Designing a minibinder against a PIN domain nuclease

The target was a PIN domain nuclease from an Electrothrix toxin-antitoxin system.

Target sequence: MLLLDTCALLMLAGRREDIPDKVIKKLTAQADELFISTISSFEIVLKNRLGKLGLPMSAEEWYCKAVEGYAIEEIPVSSAIAMKSASLPFLHKDPCDRIIIATALEHRMPIITADQIIPQYAGIKVIW

Starting binder sequence: GVDLASMTLEELVELYNALMDFYLKNPGDGLSEIFRALLGEDLKTDEEMAAALRRILKIIRRRARAQ

Computed backbone of the complex, before any changes:
Amino acid sequence: MLLLDTCALLMLAGRREDIPDKVIKKLTAQADELFISTISSFEIVLKNRLGKLGLPMSAEEWYCKAVEGYAIEEIPVSSAIAMKSASLPFLHKDPCDRIIIATALEHRMPIITADQIIPQYAGIKVIW
Amino acid sequence: GVDLASMTLEELVELYNALMDFYLKNPGDGLSEIFRALLGEDLKTDEEMAAALRRILKIIRRRARAQ
Repeated sequence: MLLLDTCALLMLAGRREDIPDKVIKKLTAQADELFISTISSFEIVLKNRLGKLGLPMSAEEWYCKAVEGYAIEEIPVSSAIAMKSASLPFLHKDPCDRIIIATALEHRMPIITADQIIPQYAGIKVIW
Repeated sequence: GVDLASMTLEELVELYNALMDFYLKNPGDGLSEIFRALLGEDLKTDEEMAAALRRILKIIRRRARAQ
């Protein structure tokens, strides 16, 4: 079971060459069960609306097609996850990334991410 | 249609990735033609295309475990 951060989904879907070969093989050929926090849908739509992320269709349509096509299971942001994200050490300040970290801790999942701060959290395993 | 059972695991993964690339990069009209050309299936809706992609992924998972 592998949790994608928002950037990892965007790379998988549009820039697979930016993902290390060993990681891309886990994501596509051996197809471990893939998960994503629903907070990533918020982040994608918001960045697209702000002009910071270009997509070839509406952000809502793109996200739904990516999740369905890659057979990604969504994890909702529960109150437990929200409260855990608020309690994390202040290494990462981005609320969306803190929710993804808390999701990984709650479900005991490795995170697929290129982020350099996320591996610094106790109890987090990063695959990259 | 295309005989998925005769394809190697590497060929299945390449087909899946190619279809996903078209599926996510092409808004609208050309997708049915692409899926027909690559899969031999006449698929009209995003839901049908997603289902086809998931069928290929299930075969990939079964083959990967059998190795």

All structures and binding outcomes here were predicted by computer, and none was measured.

1. Mutating the binder's asparagine 17 to tyrosine, leucine 24 to phenylalanine and arginine 54 to methionine made predicted binding far weaker than in the starting design, which served as the baseline. In the binder's first helix, Asn17 had rested against target Arg16, and Leu24 against target Ala13, Lys65 and Ala66. Arg54, in its third helix, had hydrogen-bonded to the backbone of target Glu68 and touched Ala71. The mutant could not be placed reliably on the target, and no single mutation could be blamed.

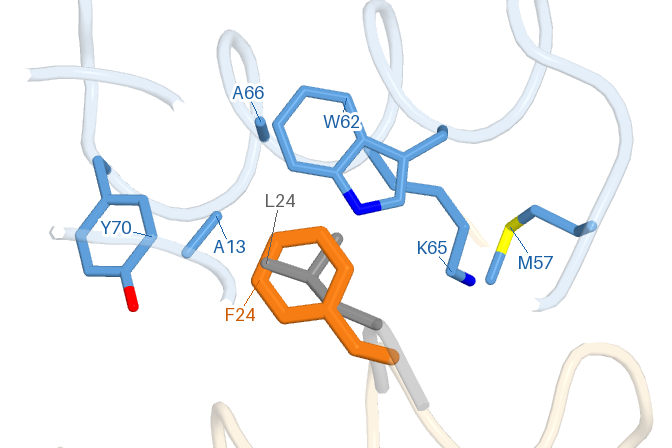
Leucine 24 to phenylalanine, with the old side chain in gray, the new one in orange, and target residues including Ala13, Lys65 and Ala66 in blue. Dashes in these pictures mark polar contacts in a single prediction; the text counts only contacts that most of the models share.

2. With tyrosine 16 to leucine and leucine 24 to tryptophan, predicted affinity fell sharply. Binder Tyr16, in the first helix, had lain against target Tyr70 and hydrogen-bonded to the backbone of target Gly69. No convincing complex emerged. Leucine cannot supply that ring or bond, and tryptophan may have been too bulky for the space Leu24 occupied.

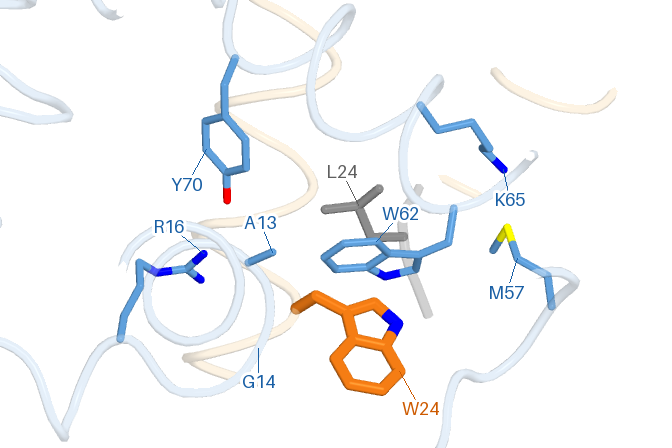
Leucine 24 to tryptophan, overlaid on the baseline pose near target Ala13, Trp62, Lys65 and Tyr70.

3. Valine 13 to leucine, tyrosine 16 to tryptophan and tyrosine 23 to histidine, all in the first helix, were together expected to hurt. Binder position 13 stayed peripheral, grazing target Thr28. Trp16 sat against target Gly69 and Tyr70 without the old hydrogen bond, while His23 still touched target Lys65 but lost the backbone hydrogen bond Tyr23 had made to it. Those losses may have outweighed new contacts from binder Leu57 to target Thr28 and Tyr70, and from binder Arg61 to the Thr28 backbone.

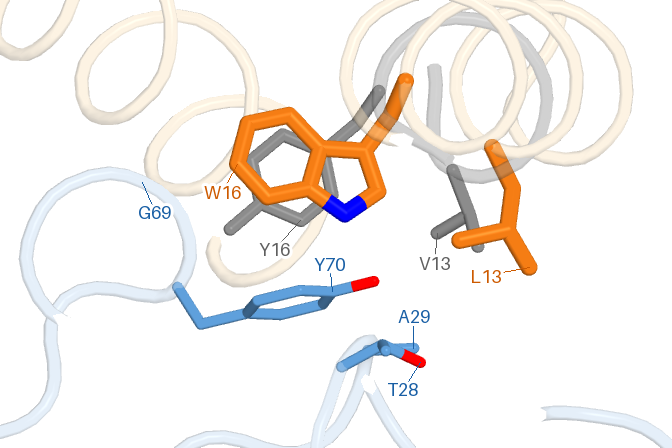
Tyrosine 16 to tryptophan and valine 13 to leucine, with target Thr28, Ala29, Gly69 and Tyr70.

4. A mutant combining leucine 24 to tyrosine with proline 27 to leucine was predicted to bind much more weakly. It had no dependable bound arrangement. Binder Pro27, in the loop after the first helix, had only brushed target Pro56 and Met57, so another large ring at position 24 was the likelier cause, although a change in loop shape remained possible.

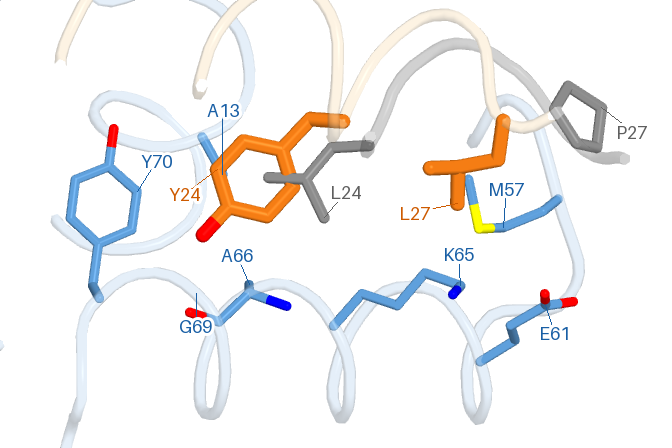
Leucine 24 to tyrosine and proline 27 to leucine, with target Ala13, Met57, Glu61 and Lys65.

5. Predicted affinity fell with tyrosine 16 to phenylalanine, asparagine 17 to aspartate and alanine 64 to glutamate. Binder Phe16 kept its contact with target Tyr70 but lost the bond to Gly69. Asp17 formed a salt bridge with target Arg16 while binder Asp21 lost its own, suggesting that the acids competed for one partner. In the binder's third helix, Glu64, Leu53 and Leu57 settled against target Ala29, Gly69 and Tyr70 respectively, apparently without compensating.

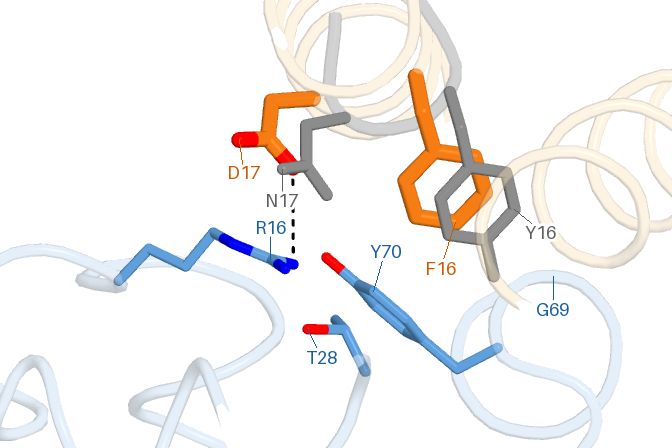
Tyrosine 16 to phenylalanine and asparagine 17 to aspartate, with target Arg16, Gly69 and Tyr70.

6. Leucine 31 to phenylalanine plus leucine 57 to methionine was predicted to be very damaging. Binder Leu31, in the second helix, had skimmed target Lys65, whereas Phe31 made no consistent contact. Leu57 had lightly touched target Thr28, Tyr70 and Ala71, and Met57 reached only Thr28. Such faint contacts did not explain so large a drop.

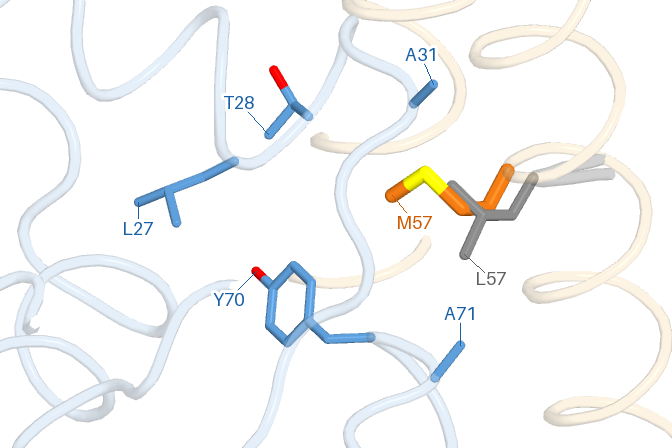
Leucine 57 to methionine, with target Thr28, Tyr70 and Ala71.

7. On its own, arginine 54 to histidine was predicted to be tolerated, with essentially no change, and the baseline kept arginine. His54 preserved the hydrogen bond to the backbone of target Glu68 and leaned on that residue instead of Ala71, while binder Ala64 gained contact with target Gln30. Arginine's length and full positive charge therefore seemed dispensable here.

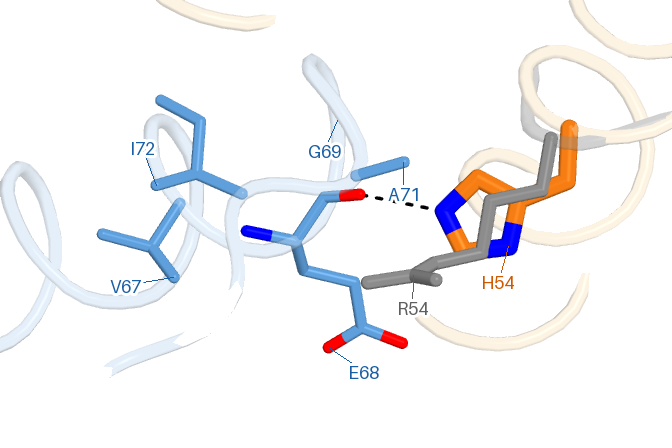
Arginine 54 to histidine, with target Glu68, Gly69 and Ala71.

8. Predicted binding was weaker after changing tyrosine 23 to leucine and arginine 54 to glutamine. Gln54 reproduced arginine's contacts with target Glu68 and Ala71, and binder Leu24 even picked up target Trp62. Leu23, however, stayed against target Lys65 without the backbone hydrogen bond, as His23 had. The side chain at 23 may help position the main chain for that bond.

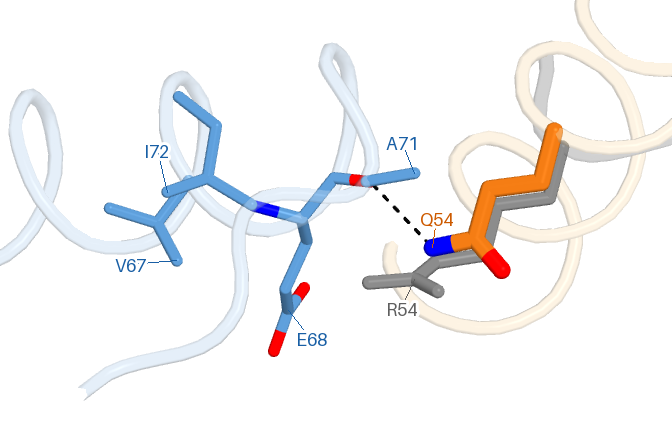
Arginine 54 to glutamine, with target Val67, Glu68, Ala71 and Ile72.

9. The single mutation tyrosine 23 to lysine caused a steep fall in predicted affinity. Binder Tyr23 had lain along target Lys65, and the mutant found no well-defined position on the target. Replacing a flat ring with a flexible, positive side chain probably both removed packing and introduced repulsion from that lysine.

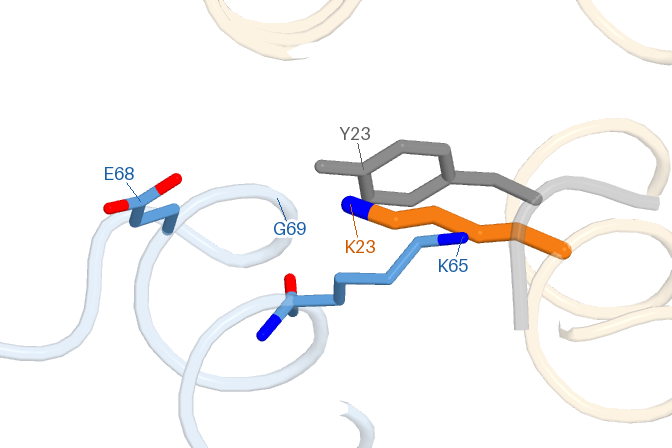
Tyrosine 23 to lysine, superimposed on the baseline pose beside target Lys65, Glu68 and Gly69.

10. Changing leucine 53 to arginine and leucine 57 to alanine was expected to hurt badly. These third-helix binder leucines had made only glancing contacts, Leu53 with target Gly69 and Leu57 with target Thr28, Tyr70 and Ala71, yet the mutant gave no trustworthy complex. Adding a charge and removing hydrophobic bulk may have disturbed the binder's own helix packing.

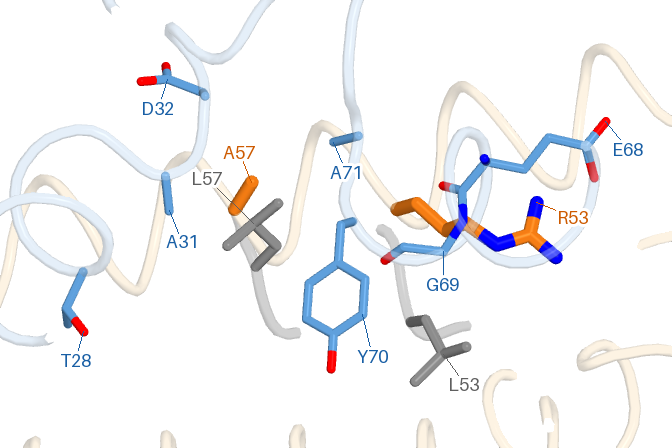
Leucine 57 to alanine and leucine 53 to arginine, with target Thr28, Gly69, Tyr70 and Ala71.

11. Methionine 20 to histidine, aspartate 21 to tyrosine and alanine 50 to methionine together left predicted binding far weaker. In the binder's first helix, Met20 had covered target Gly69 and Tyr70, and Asp21 had paired with target Arg16. Ala50, in its third helix, had just reached target Glu68. The mutant's placement was uncertain, but losing both a hydrophobic contact and a salt bridge was a plausible explanation.

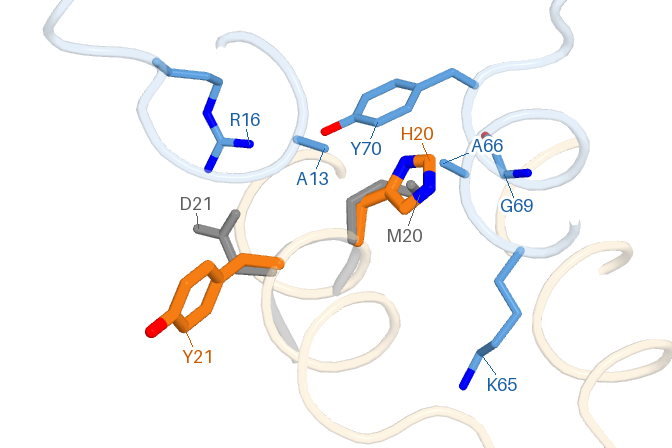
Aspartate 21 to tyrosine and methionine 20 to histidine, overlaid on the baseline pose with target Arg16, Gly69 and Tyr70.

12. Predicted affinity dropped heavily with aspartate 21 to asparagine, leucine 24 to glutamate and leucine 53 to asparagine. No clear binding mode remained. The mutations removed the charge facing target Arg16, put an acid where leucine had met target Ala13 and Ala66, and made binder position 53 polar. Burying a carboxylate is usually costly, though any of these changes could have contributed.

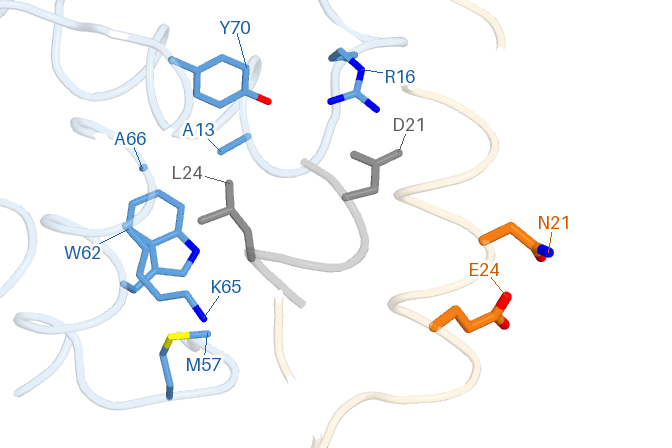
Leucine 24 to glutamate and aspartate 21 to asparagine, overlaid on the baseline pose with target Ala13, Arg16 and Ala66.

13. The single mutation tyrosine 23 to phenylalanine was predicted to be advantageous, and this mutant became the baseline. Phe23 kept both the packing and the backbone hydrogen bond with target Lys65, while binder Leu53 closed onto target Gly69. Taken with the histidine, leucine and lysine mutants, this suggested that a benzene ring suited the hydrocarbon stem of Lys65 and that the hydroxyl was unnecessary.

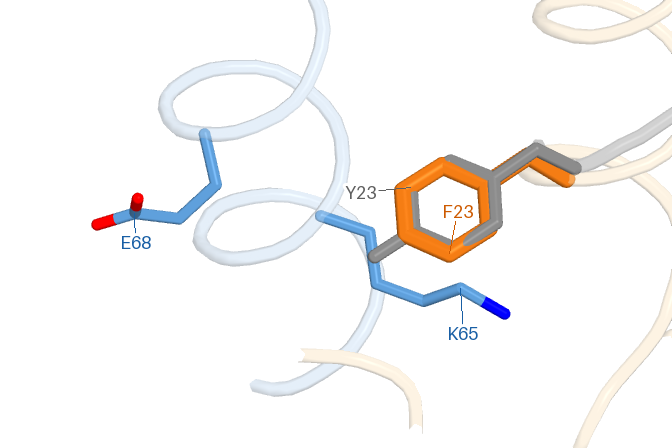
Tyrosine 23 to phenylalanine, with target Lys65 and Glu68.

14. On that baseline, leucine 24 to phenylalanine with isoleucine 60 to valine was predicted to be severely damaging. Binder Ile60, in the third helix, had rested on target Ala29, and valine may have been too short to do so. No reliable complex was available to check, but an aromatic residue at binder position 24 had again accompanied a large loss.

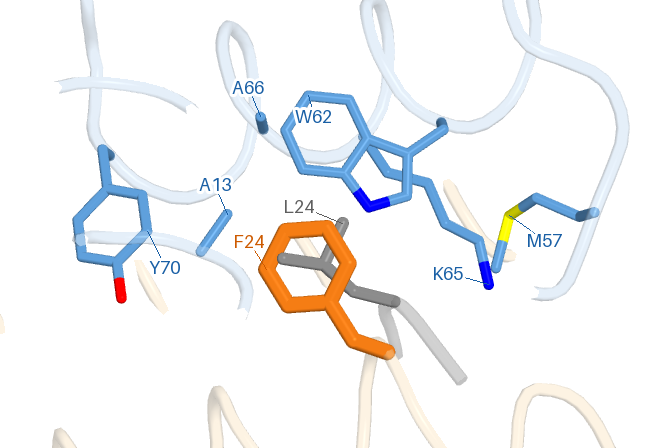
Leucine 24 to phenylalanine, with target Ala13, Trp62, Lys65 and Ala66.

15. Methionine 20 to tyrosine, phenylalanine 23 to glutamine and lysine 25 to valine made predicted binding much weaker. The bound geometry was unresolved. Binder Lys25 had only grazed target Pro56 and Met57, so the likelier causes were a rigid ring crowding target Gly69 and Tyr70, or the loss of the ring beside target Lys65.

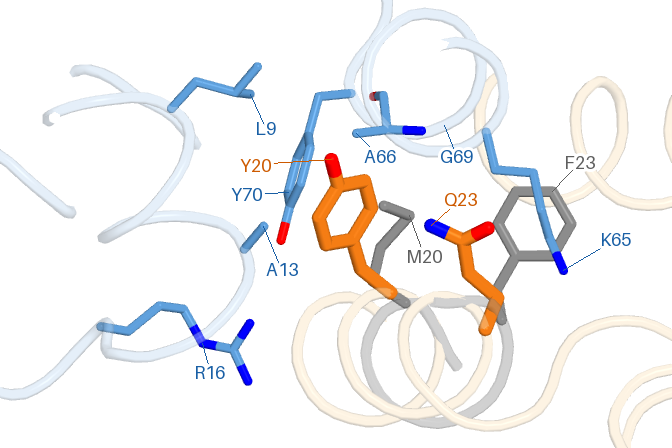
Methionine 20 to tyrosine and phenylalanine 23 to glutamine, superimposed on the baseline pose with target Lys65, Gly69 and Tyr70.

16. With tyrosine 16 to phenylalanine and proline 27 to serine, predicted affinity rose, and both mutations joined the baseline. Phe16 gave up the bond to target Gly69 but stayed against Tyr70, while Ser27 hydrogen-bonded to target Glu61, which proline had merely brushed. Binder Leu24 gained contact with target Trp62, and binder Leu57 with Tyr70. The new loop bond was an attractive explanation, since Phe16 had also appeared in unfavorable mutant 5, but neither mutation was tested alone.

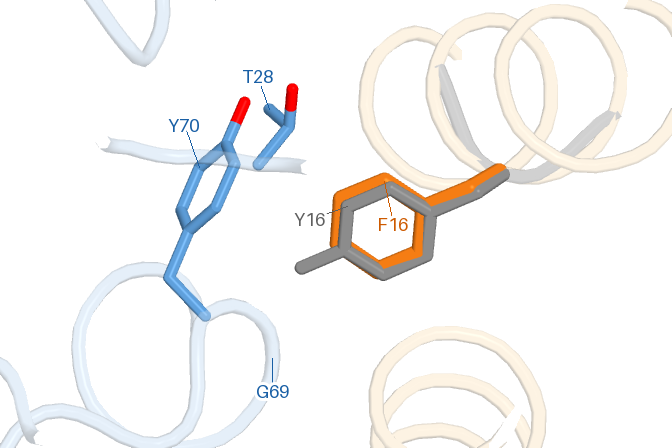
Tyrosine 16 to phenylalanine, with target Thr28, Gly69 and Tyr70.

17. Asparagine 26 to isoleucine, glutamate 33 to arginine and aspartate 46 to asparagine were together expected to help, and all were carried forward. Binder Asp46, in the third helix, had formed a salt bridge with target Lys65 but sat near the like charge of target Glu61. Neutral Asn46 hydrogen-bonded to Glu61 and still touched Lys65. In the binder's loop, Ile26 retained a backbone hydrogen bond to Lys65 and Ser27 gained a bond to it, while position 33 in the second helix still had no lasting target contact. Relief of repulsion may have outweighed the lost salt bridge, though it was not isolated.

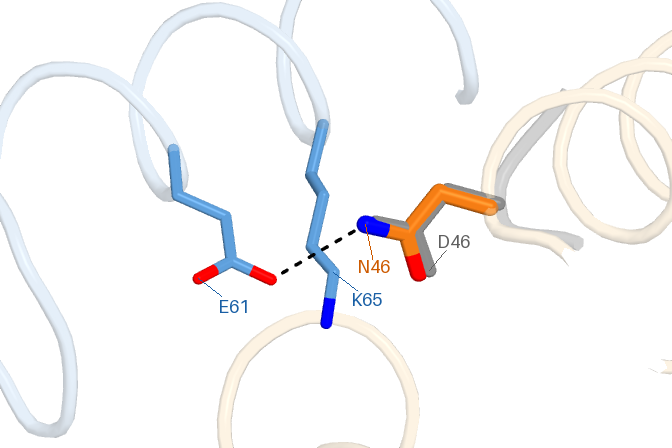
Aspartate 46 to asparagine, with target Glu61 and Lys65.

18. Phenylalanine 23 to proline, leucine 24 to valine and alanine 50 to serine sent predicted affinity far below the updated baseline. Binder Phe23 had engaged target Lys65, Leu24 had nestled among target Ala13, Trp62, Lys65 and Ala66, and Ala50 had sat against target Glu68. No credible complex remained. Proline probably distorted the first helix, and the shorter, branched valine may have underfilled leucine's site.

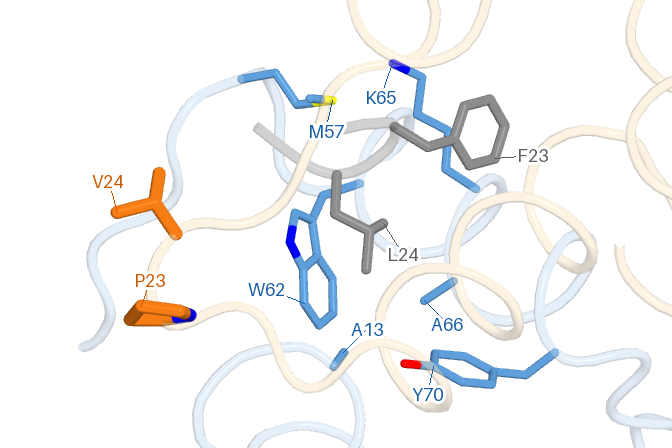
Leucine 24 to valine and phenylalanine 23 to proline, overlaid on the baseline pose with target Ala13, Trp62, Lys65 and Ala66.

The best design overall was mutant 17, with far stronger predicted binding than the start and a confidently modelled interface. It differed from the starting binder by Phe16, Phe23, Ile26, Ser27, Arg33 and Asn46.

Final binder sequence: GVDLASMTLEELVELFNALMDFFLKISGDGLSRIFRALLGEDLKTNEEMAAALRRILKIIRRRARAQ

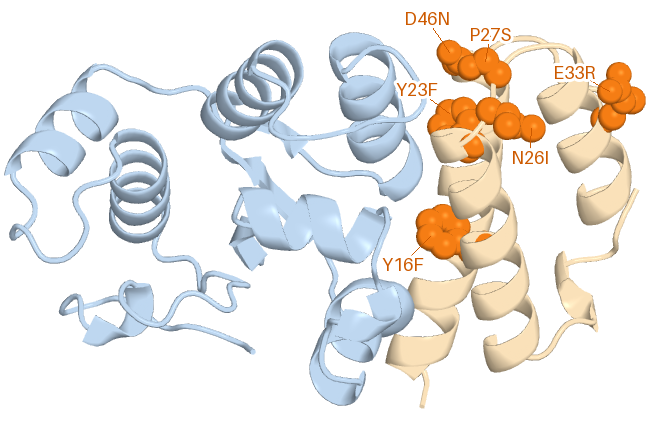
The whole final complex, with the target in pale blue, the binder in pale orange and the side chains that differ from the start as orange spheres.

The predictions favored a hydrophobic face on the binder's first helix, laid against the target helix that carries Trp62, Lys65, Gly69 and Tyr70. That meant an aromatic ring at binder position 16, methionine at 20, phenylalanine at 23 and leucine at 24. The evidence was cleanest at 23, where single mutations were compared. The binder's third helix added nonpolar support through Ala50, Leu53, Leu57, Ile60 and Ala64, plus a hydrogen-bond donor at 54, either arginine or histidine, for the backbone of target Glu68.

Around that face, the predictions favored an acid at binder position 21 for target Arg16, and neutral hydrogen-bonding side chains at 27 and 46 beside the oppositely charged target pair Glu61 and Lys65. They also favored keeping the backbone bonds from binder positions 23 and 26 to Lys65. They argued directly against lysine at 23. Less directly, because the mutations came in groups, they argued against aromatic, acidic or smaller residues at 24, rings at 20, proline at 23, an extra acid at 17, and polar replacements for Leu53.